The starting design is a helical minibinder of 82 residues that rests its third and fourth helices against a high-potential iron-sulfur protein, on a surface made mostly of loops. All structures and outcomes here are computed predictions, untested by experiment.

Target sequence: MHQAPRRHFICQLLAVGGMGAASLAGAQSSAPKVDEDSDQASALGYRHDSSKVDTKKYPQHQPVQHCANCSFFQGKKDDAWAGCAMFGRKQIAAPGWCLAWAKLPG

Starting binder sequence: GSEEIDRAFRRFIRLALKFKKLRKKARRAKKLFKKAKKSPKLMQILFLKMVNMFPILQKLDLEKAREMFEIAEEFFSLVLNQ

This is the structural model for those sequences.
């Protein structure tokens, strides 16, 4: 129990730990989304929408390839945004793509 | 920390070296790792070189390709979340 205690008030901890609802900052907060203009995204050719990938620069790209069907995708089947091992604590878009796209059978 | 990163990378390389078709790629990745530890750009290139070994290995041994993928995922996470 605790916390909030009472709620507290609670949060307050921390913020918002809160929560209150919004608060959630914590628990319910999503990690930030990858910025397509960042050096990390640019180095991997990442776009939130696979159809907008620069195929002249990345000729290995295929339209069927999306973050949602990549082996590094960390989300559930229907998540629009999820984590990816290539981007650390940031989220990528399920319909996105990057040069590290990989699919292991199985 | 840094020891965990080194161990994960060594595990990846050790697995890759078991396969003749990957030995040159593994040796080049090993040389790159020392420089990449101090350069985010080179680290991204290293990640790509590691990922490019998966298609080769899965044609040779799918179970080992899955193992390689798990090691790589651990390595990437350790590097990016430190």
């Amino acid at each position: 129990m605790h916390q909030a205690p009472r709620r507290h008030f609670i949060c307050q901890l921390l913020a918002v730990g809160g929560m209150g609802a919004a608060s959630l900052a914590g628990a319910q907060s999503s990690a930030p989304k990858v910025d397509e203009d960042s050096d990390q995204a640019s180095a991997l050719g990442y776009r939130h929408d696979s159809s907008k990938v620069d195929t002249k620069k990345y000729p290995q790209h295929q339209p069927v390839q999306h973050c949602a069907n990549c082996s590094f995708f960390q989300g559930k089947k229907d998540d629009a945004w999820a984590g990816c091992a290539m981007f650390g604590r940031k989220q990528i878009a399920a319909p996105g793509w990057c040069l590290a796209w990989a699919k292991l059978p199985g | 920390g840094s020891e965990e990163i080194d161990r994960a990378f060594r595990r990846f390389i050790r697995l890759a070296l078991k396969f003749k078709k990957l030995r040159k790629k593994a040796r080049r990745a090993k040389k790159l790792f020392k420089k990449a530890k101090k350069s985010p750009k080179l680290m991204q290139i290293l990640f790509l070189k590691m990922v490019n070994m998966f298609p080769i290995l899965q044609k040779l041994d799918l179970e080992k390709a899955r193992e390689m993928f798990e090691i790589a995922e651990e390595f990437f996470s350790l590097v990016l979340n430190q």

On the binder's third helix, Q44 lies against target Q40, F47 against target M86, and L48 against target L44, L99 and A100. Binder V51 touches target F72 and A100, binder F54 also meets F72, and binder Q58 reaches target P105.

On the binder's fourth helix, L62 touches target P105, and R66 hydrogen-bonds to the backbone of target P105 and G106. Binder F69 and F76 both contact target F72, while binder L80 and N81 follow the target loop from M86 to R89. Every substitution below is in the binder, and the starting design is the first running best.

## Mutant 1: Q58M

Problem: Is Q58M deleterious to binding of the target?

Solution: Yes, it is predicted to be deleterious. Binder Q58 rests against target P105, whereas the methionine mutant cannot be placed reliably on the target. The two side chains have similar reach, so the polar amide may be what matters. Q58 stays.

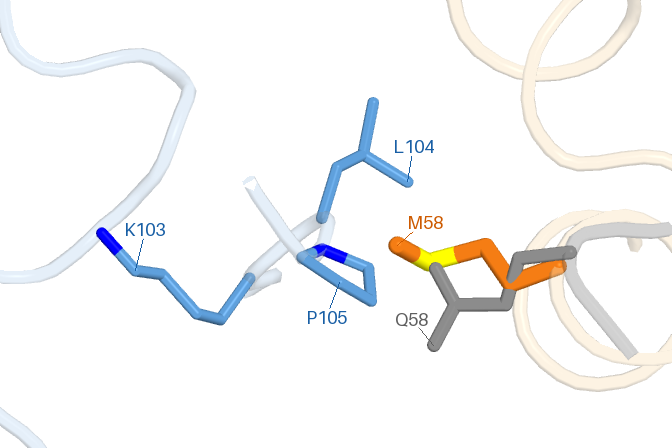
Q58M is overlaid on the earlier pose near target K103, L104 and P105, with the old side chain gray, the new one orange and target residues blue. Throughout, dashed lines are the polar contacts of just the one model drawn; a bond that most other predictions lack is treated as absent in the text.

## Mutant 2: F69L and E73L

Problem: Do F69L and E73L together strengthen binding to the target?

Solution: No, predicted binding gets weaker. Binder F69 contacts target S71, F72 and L104, and binder E73 only grazes the surface around F72. With leucines replacing the ring and the charge, no dependable complex emerges. Neither substitution can be blamed alone, and both are dropped.

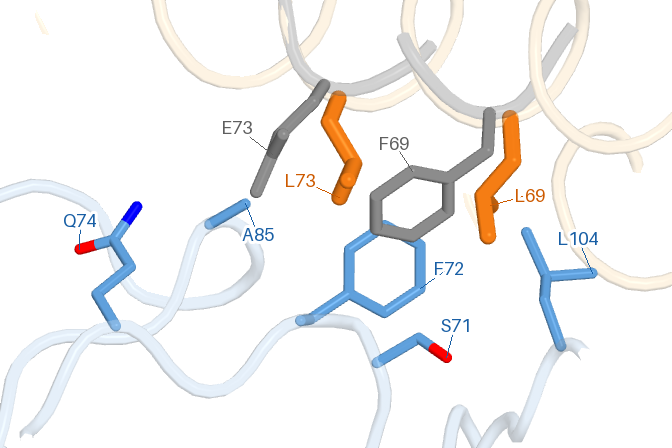
F69L and E73L are overlaid on the earlier pose beside target S71, F72, Q74, A85 and L104.

## Mutant 3: F47M and F69K

Problem: Compare the mutant carrying F47M and F69K with the running best: which binds more tightly?

Solution: The mutant is predicted to, and it becomes the running best. Binder M47 touches target M86, as phenylalanine does. Binder K69 gives up the ring's contact with target F72, keeps S71 and L104, and adds a hydrogen bond to the S71 backbone. Loops often leave carbonyls available to donors such as lysine, so this bond plausibly helps, though its effect cannot be separated from that of F47M.

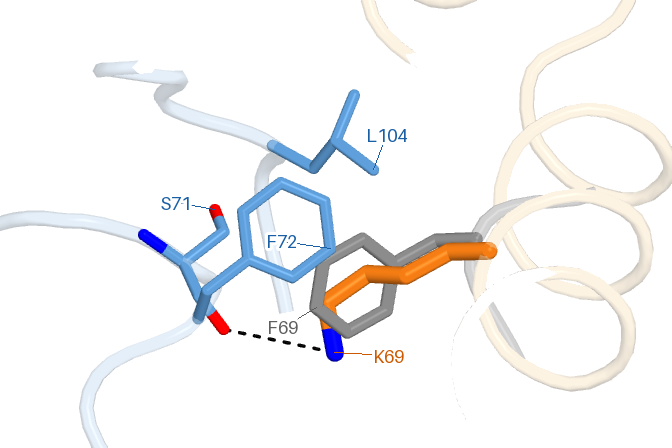
F69K is shown with target S71, F72 and L104.

## Mutant 4: Q58F

Problem: Is Q58F likely to be harmful to binding?

Solution: Yes, it is predicted to be very harmful. Binder Q58 now lies against target L104 and P105, which might seem inviting to an aromatic ring, yet the mutant finds no convincing position. As with methionine, the loss of a polar tip may be responsible.

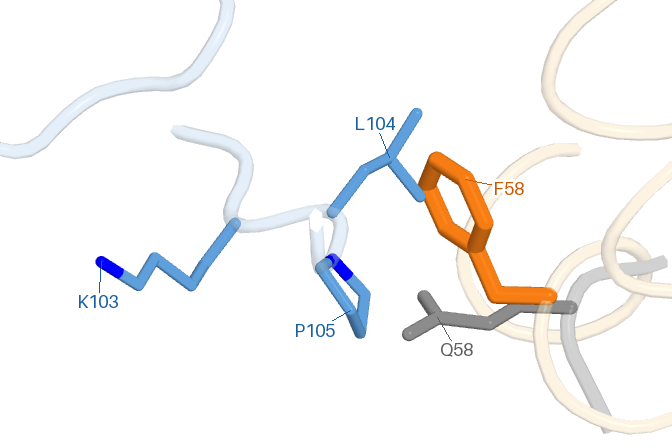
Q58F is overlaid on the earlier pose near target K103, L104 and P105.

## Mutant 5: E73Y

Problem: Would the E73Y mutant bind the target better or worse than the running best?

Solution: Far worse, according to the prediction. Binder E73 sits against target F72 in the running best, and with tyrosine the arrangement of the complex is uncertain. One possibility is that a bulky, neutral ring fits this spot less well than a flexible, charged chain.

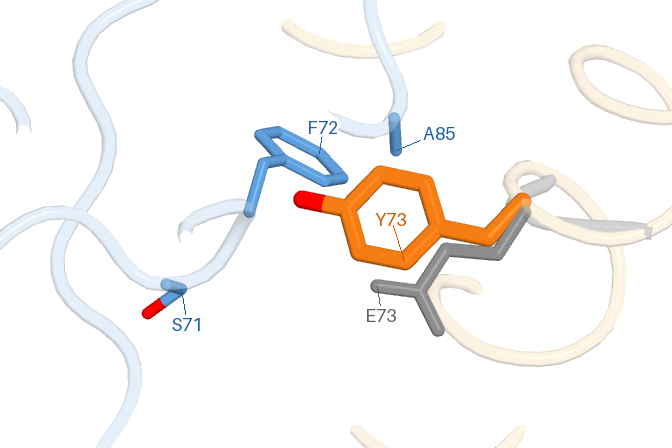
E73Y is overlaid on the earlier pose beside target S71, F72 and A85.

## Mutant 6: M47F and F54G

Problem: What do M47F and F54G together do to binding?

Solution: They severely impair predicted binding. Binder M47 contacts target M86 and binder F54 contacts target F72 and L104, but the mutant has no reliable placement. M47F merely restores the starting residue, while glycine removes a whole ring and tends to destabilize helices. F54G is therefore the likelier cause, although it is not tested alone.

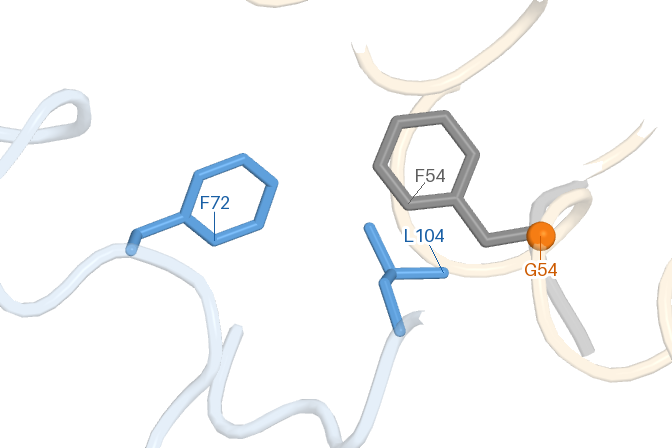
F54G is shown with target F72 and L104.

## Mutant 7: L48F

Problem: Is L48F deleterious to binding of the target?

Solution: Yes, the computed effect is strongly deleterious. Binder L48 nestles against target L99 and A100, and phenylalanine leaves the binding mode unresolved. Both side chains are hydrophobic, which suggests that this patch is selective about size and shape.

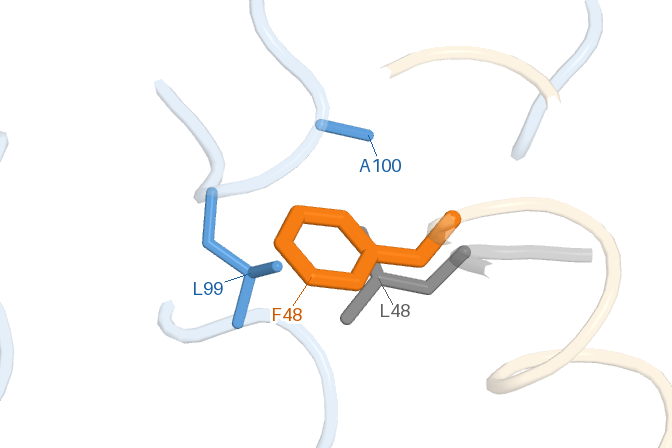
L48F appears beside target L99 and A100.

## Mutant 8: E73N

Problem: Does E73N strengthen binding to the target?

Solution: No, modelled binding gets much weaker. Binder E73 leans on target F72, while the shorter, neutral asparagine gives no trustworthy complex. Since a larger and a smaller replacement both fare badly, glutamate's length, charge or helix preference may matter. Its modest contact does not tell us which.

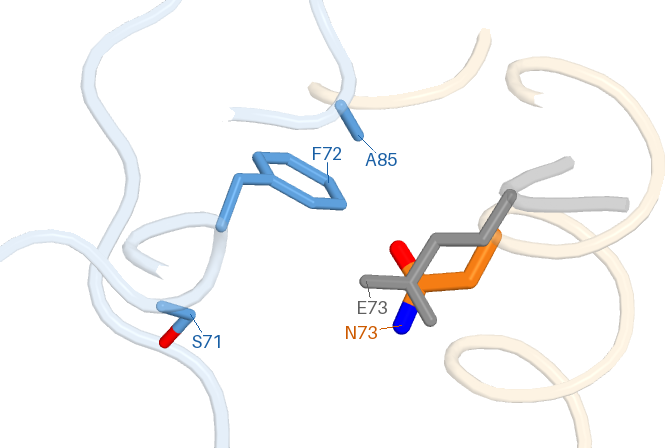
E73N is shown with target S71, F72 and A85.

## Mutant 9: F54Y

Problem: Compare the F54Y mutant with the running best: which binds more tightly?

Solution: The mutant does in the prediction, and Y54 is carried forward. The ring keeps its contact with target F72, trades L104 for S71 and A102, and gains a hydrogen bond to S71. The added hydroxyl seems to supply a polar anchor while preserving aromatic packing.

Its neighbours adjust too, which may contribute. Binder Q58 exchanges its packing against target L104 and P105 for a hydrogen bond to the target K103 backbone, and binder K69 loses touch with target L104.

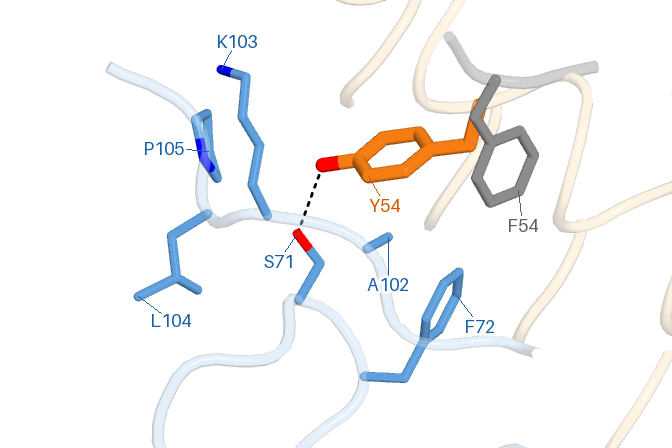
F54Y is shown among target S71, F72 and A102 through P105.

## Mutant 10: L48G and Y54K

Problem: Are L48G and Y54K together likely to be harmful to binding?

Solution: Yes, they are expected to do great harm. Glycine removes the binder side chain that meets target L99 and A100, and lysine replaces the ring that meets target S71, F72 and A102. The mutant settles into no clear pose. Lost packing is a reasonable explanation, but each substitution's share is unknown.

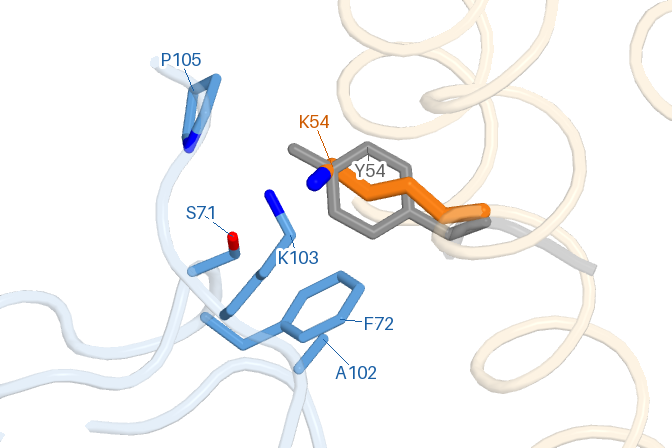
Y54K is overlaid on the earlier pose near target S71, F72 and A102.

## Mutant 11: L80I

Problem: Would the L80I mutant bind better or worse than the running best?

Solution: It is predicted to bind worse, so L80 stays. Either side chain touches target M86, F87 and G88, and the contacts do not explain the difference. Isoleucine branches closer to the backbone, which might suit the binder helix or the target loop less well.

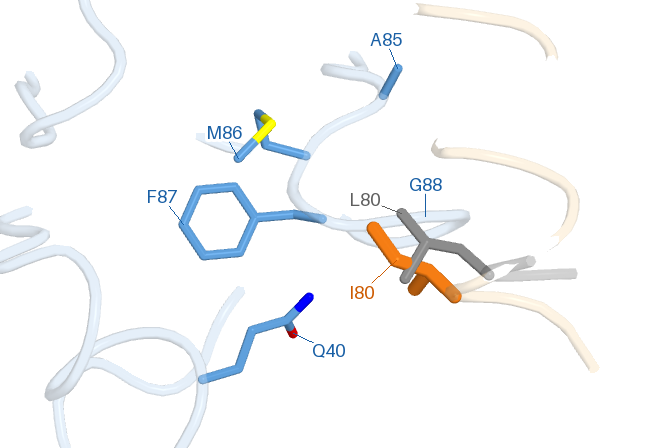
L80I appears with target A85, M86, F87 and G88.

## Mutant 12: Y54W

Problem: What does Y54W do to binding?

Solution: It greatly impairs computed binding. Tryptophan keeps target S71 and A102 and extends over K103, L104 and P105, but loses tyrosine's hydrogen bond to S71 and its contact with F72. Binder V51 leaves target A100, and binder Q58 swaps its bond to target K103 for contact with P105.

Binder F76 does gain contact with target F72, and binder N81 gains a backbone hydrogen bond with target R89. Broader contact apparently cannot replace the specific interactions that tyrosine supports.

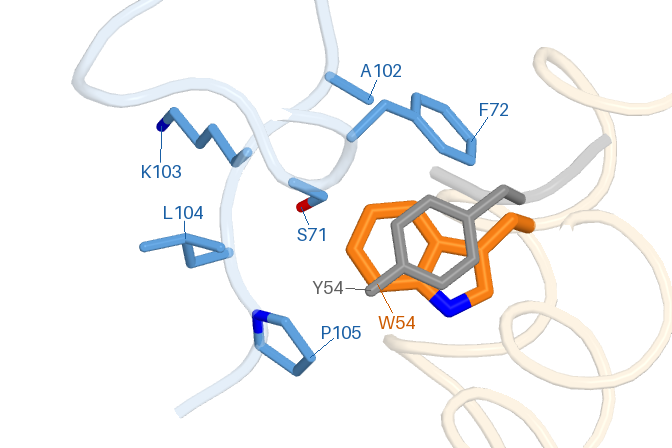
Y54W is shown among target S71, F72 and A102 through P105.

## Mutant 13: N81W

Problem: Is N81W deleterious to binding of the target?

Solution: Yes, it is modelled as deleterious. Near the binder's C terminus, asparagine and tryptophan both lie against target R89. Aromatic rings can pair favorably with arginine, but no benefit appears here, and the unchanged partner leaves the decline unexplained.

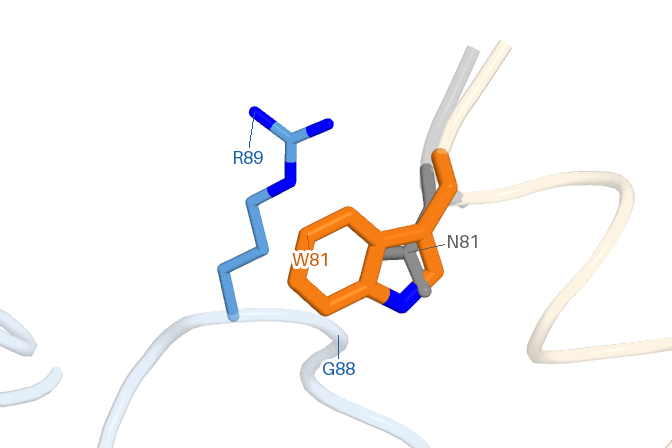
N81W appears beside target G88 and R89.

## Mutant 14: Q44T

Problem: Does Q44T strengthen binding to the target?

Solution: Yes, it strengthens predicted binding, and T44 joins the running best. Binder Q44 simply rests against target Q40. Threonine keeps that contact, hydrogen-bonds to Q40 and also touches target L44. Its compact pairing of a hydroxyl and a methyl group probably suits this helical patch, where polar and hydrophobic residues sit together.

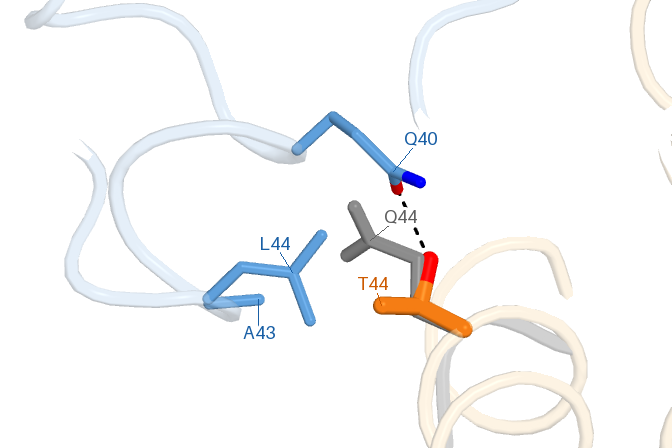
Q44T is shown near target Q40, A43 and L44, with the old binder overlaid on the new pose.

## Mutant 15: L48Y

Problem: Compare the L48Y mutant with the running best: which binds more tightly?

Solution: The running best does, by a wide predicted margin. Binder L48 now contacts target L44, L99 and A100, whereas tyrosine loses L44 and gains no hydrogen bond to the target. Together with L48F, this suggests that a flat ring fits poorly where leucine's branched tip sits.

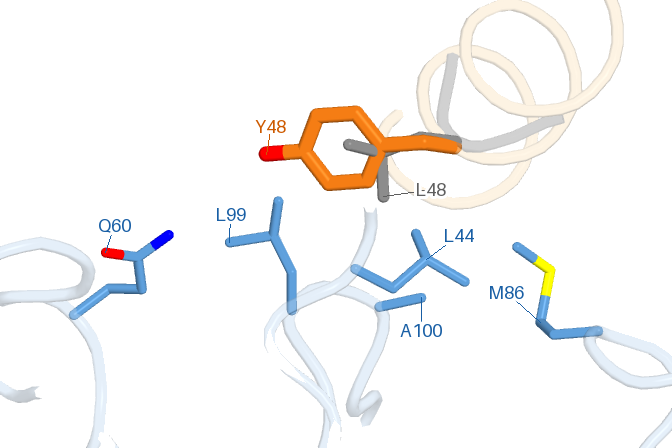
L48Y is shown with target L44, M86, L99 and A100.

## Mutant 16: Q58K and A72M

Problem: Are Q58K and A72M together likely to be harmful to binding?

Solution: Yes, the predicted harm is large. Binder Q58 hydrogen-bonds to the target K103 backbone, binder A72 has no consistent target contact, and the mutant cannot be positioned with confidence. Lysine may disrupt the bond, or methionine may crowd its neighbours; the pair does not distinguish these possibilities.

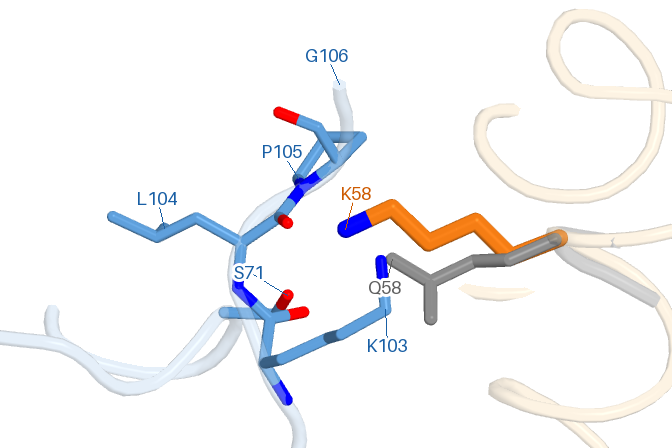
Q58K is overlaid on the earlier pose near target K103, L104, P105 and G106.

## Mutant 17: K69Y

Problem: Would the K69Y mutant bind better or worse than the running best?

Solution: It is expected to bind far worse. Binder K69 lies along target S71 and F72 and hydrogen-bonds to the S71 backbone, while tyrosine yields no well-defined complex. A rigid ring probably cannot place its donor where flexible lysine can, which supports a role for K69 in the earlier paired gain.

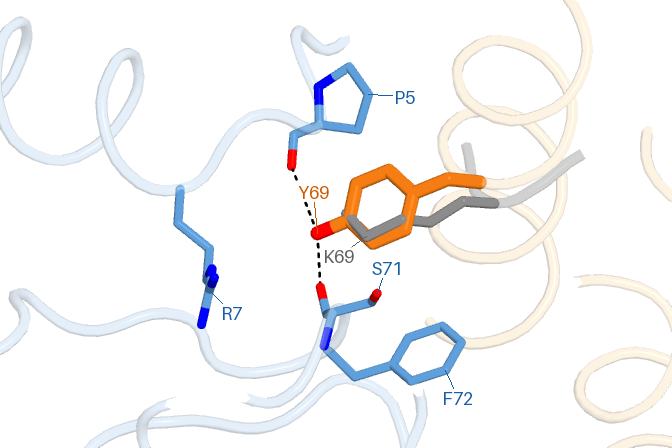
K69Y appears with target P5, R7, S71 and F72.

## Mutant 18: T44H

Problem: What does T44H do to binding?

Solution: It sharply impairs modelled binding. Histidine touches target Q40 and A43 but lacks threonine's hydrogen bond to Q40 and its contact with target L44. Farther along the helix, binder Y54 loses target F72, so the larger side chain may shift how the helix sits.

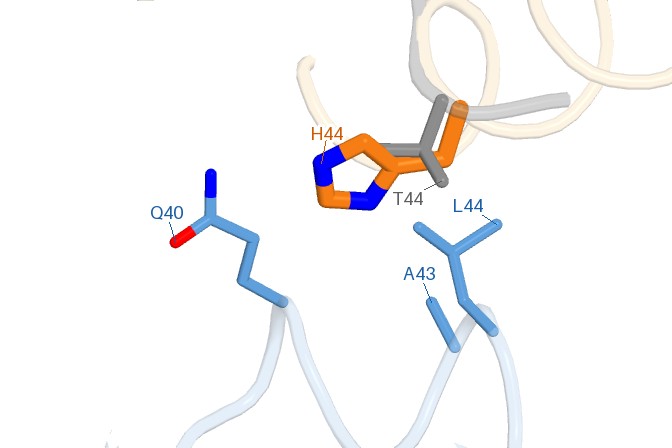
T44H is shown with target Q40, A43 and L44.

## Mutant 19: P55T

Problem: Is P55T deleterious to binding of the target?

Solution: No, it is predicted to be advantageous, and T55 is kept. Binder P55 makes no lasting target contact, and threonine only brushes target A102, so contacts explain little. Proline lacks the backbone hydrogen needed for helical hydrogen bonding, and replacing it may steady the helix carrying binder Y54 and Q58.

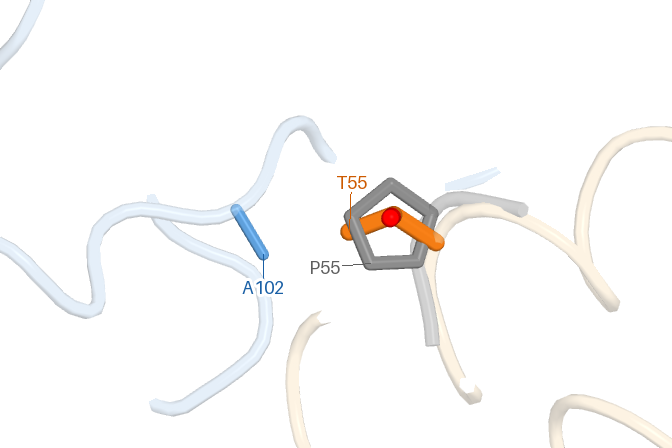
P55T appears beside target A102.

## What the target favors

The best design overall combines Q44T, F47M, F54Y, P55T and F69K. Its predicted binding is far better than that of the starting design, and its interface is modelled with confidence.

Final binder sequence: GSEEIDRAFRRFIRLALKFKKLRKKARRAKKLFKKAKKSPKLMTILMLKMVNMYTILQKLDLEKAREMKEIAEEFFSLVLNQ

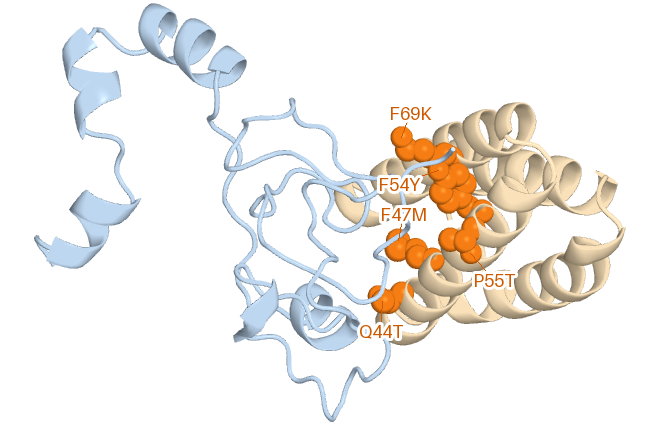
The final complex has the target in pale blue and the binder in pale orange, with side chains that differ from the start as orange spheres.

The predictions favor hydrophobic packing of closely matched shape. Leucine at binder position 48 suits target L44, L99 and A100, and leucine at position 80 suits target M86 through G88. Binder M47 and F76 also meet target M86, and binder V51 meets target F72 and A100, though none of these binder residues is tested alone.

Around this packing, they favor well-placed polar groups on the binder: a small hydroxyl residue, T44, for target Q40; an aromatic hydroxyl, Y54, for target S71 and F72; an amide, Q58, for the target K103 backbone; and a flexible donor, K69, for the target S71 backbone. They also favor keeping binder E73 against target F72 and A85, and binder N81 at target R89, where it hydrogen-bonds to the backbone in the final design.

In the binder, the predictions argue against proline at 55, isoleucine at 80, tryptophan at 54, giving up Q58 or E73, and the aromatic rings tried at 44, 48, 58, 69, 73 and 81. On this surface, they reward side chains that pack and hydrogen-bond at once over those that simply add bulk.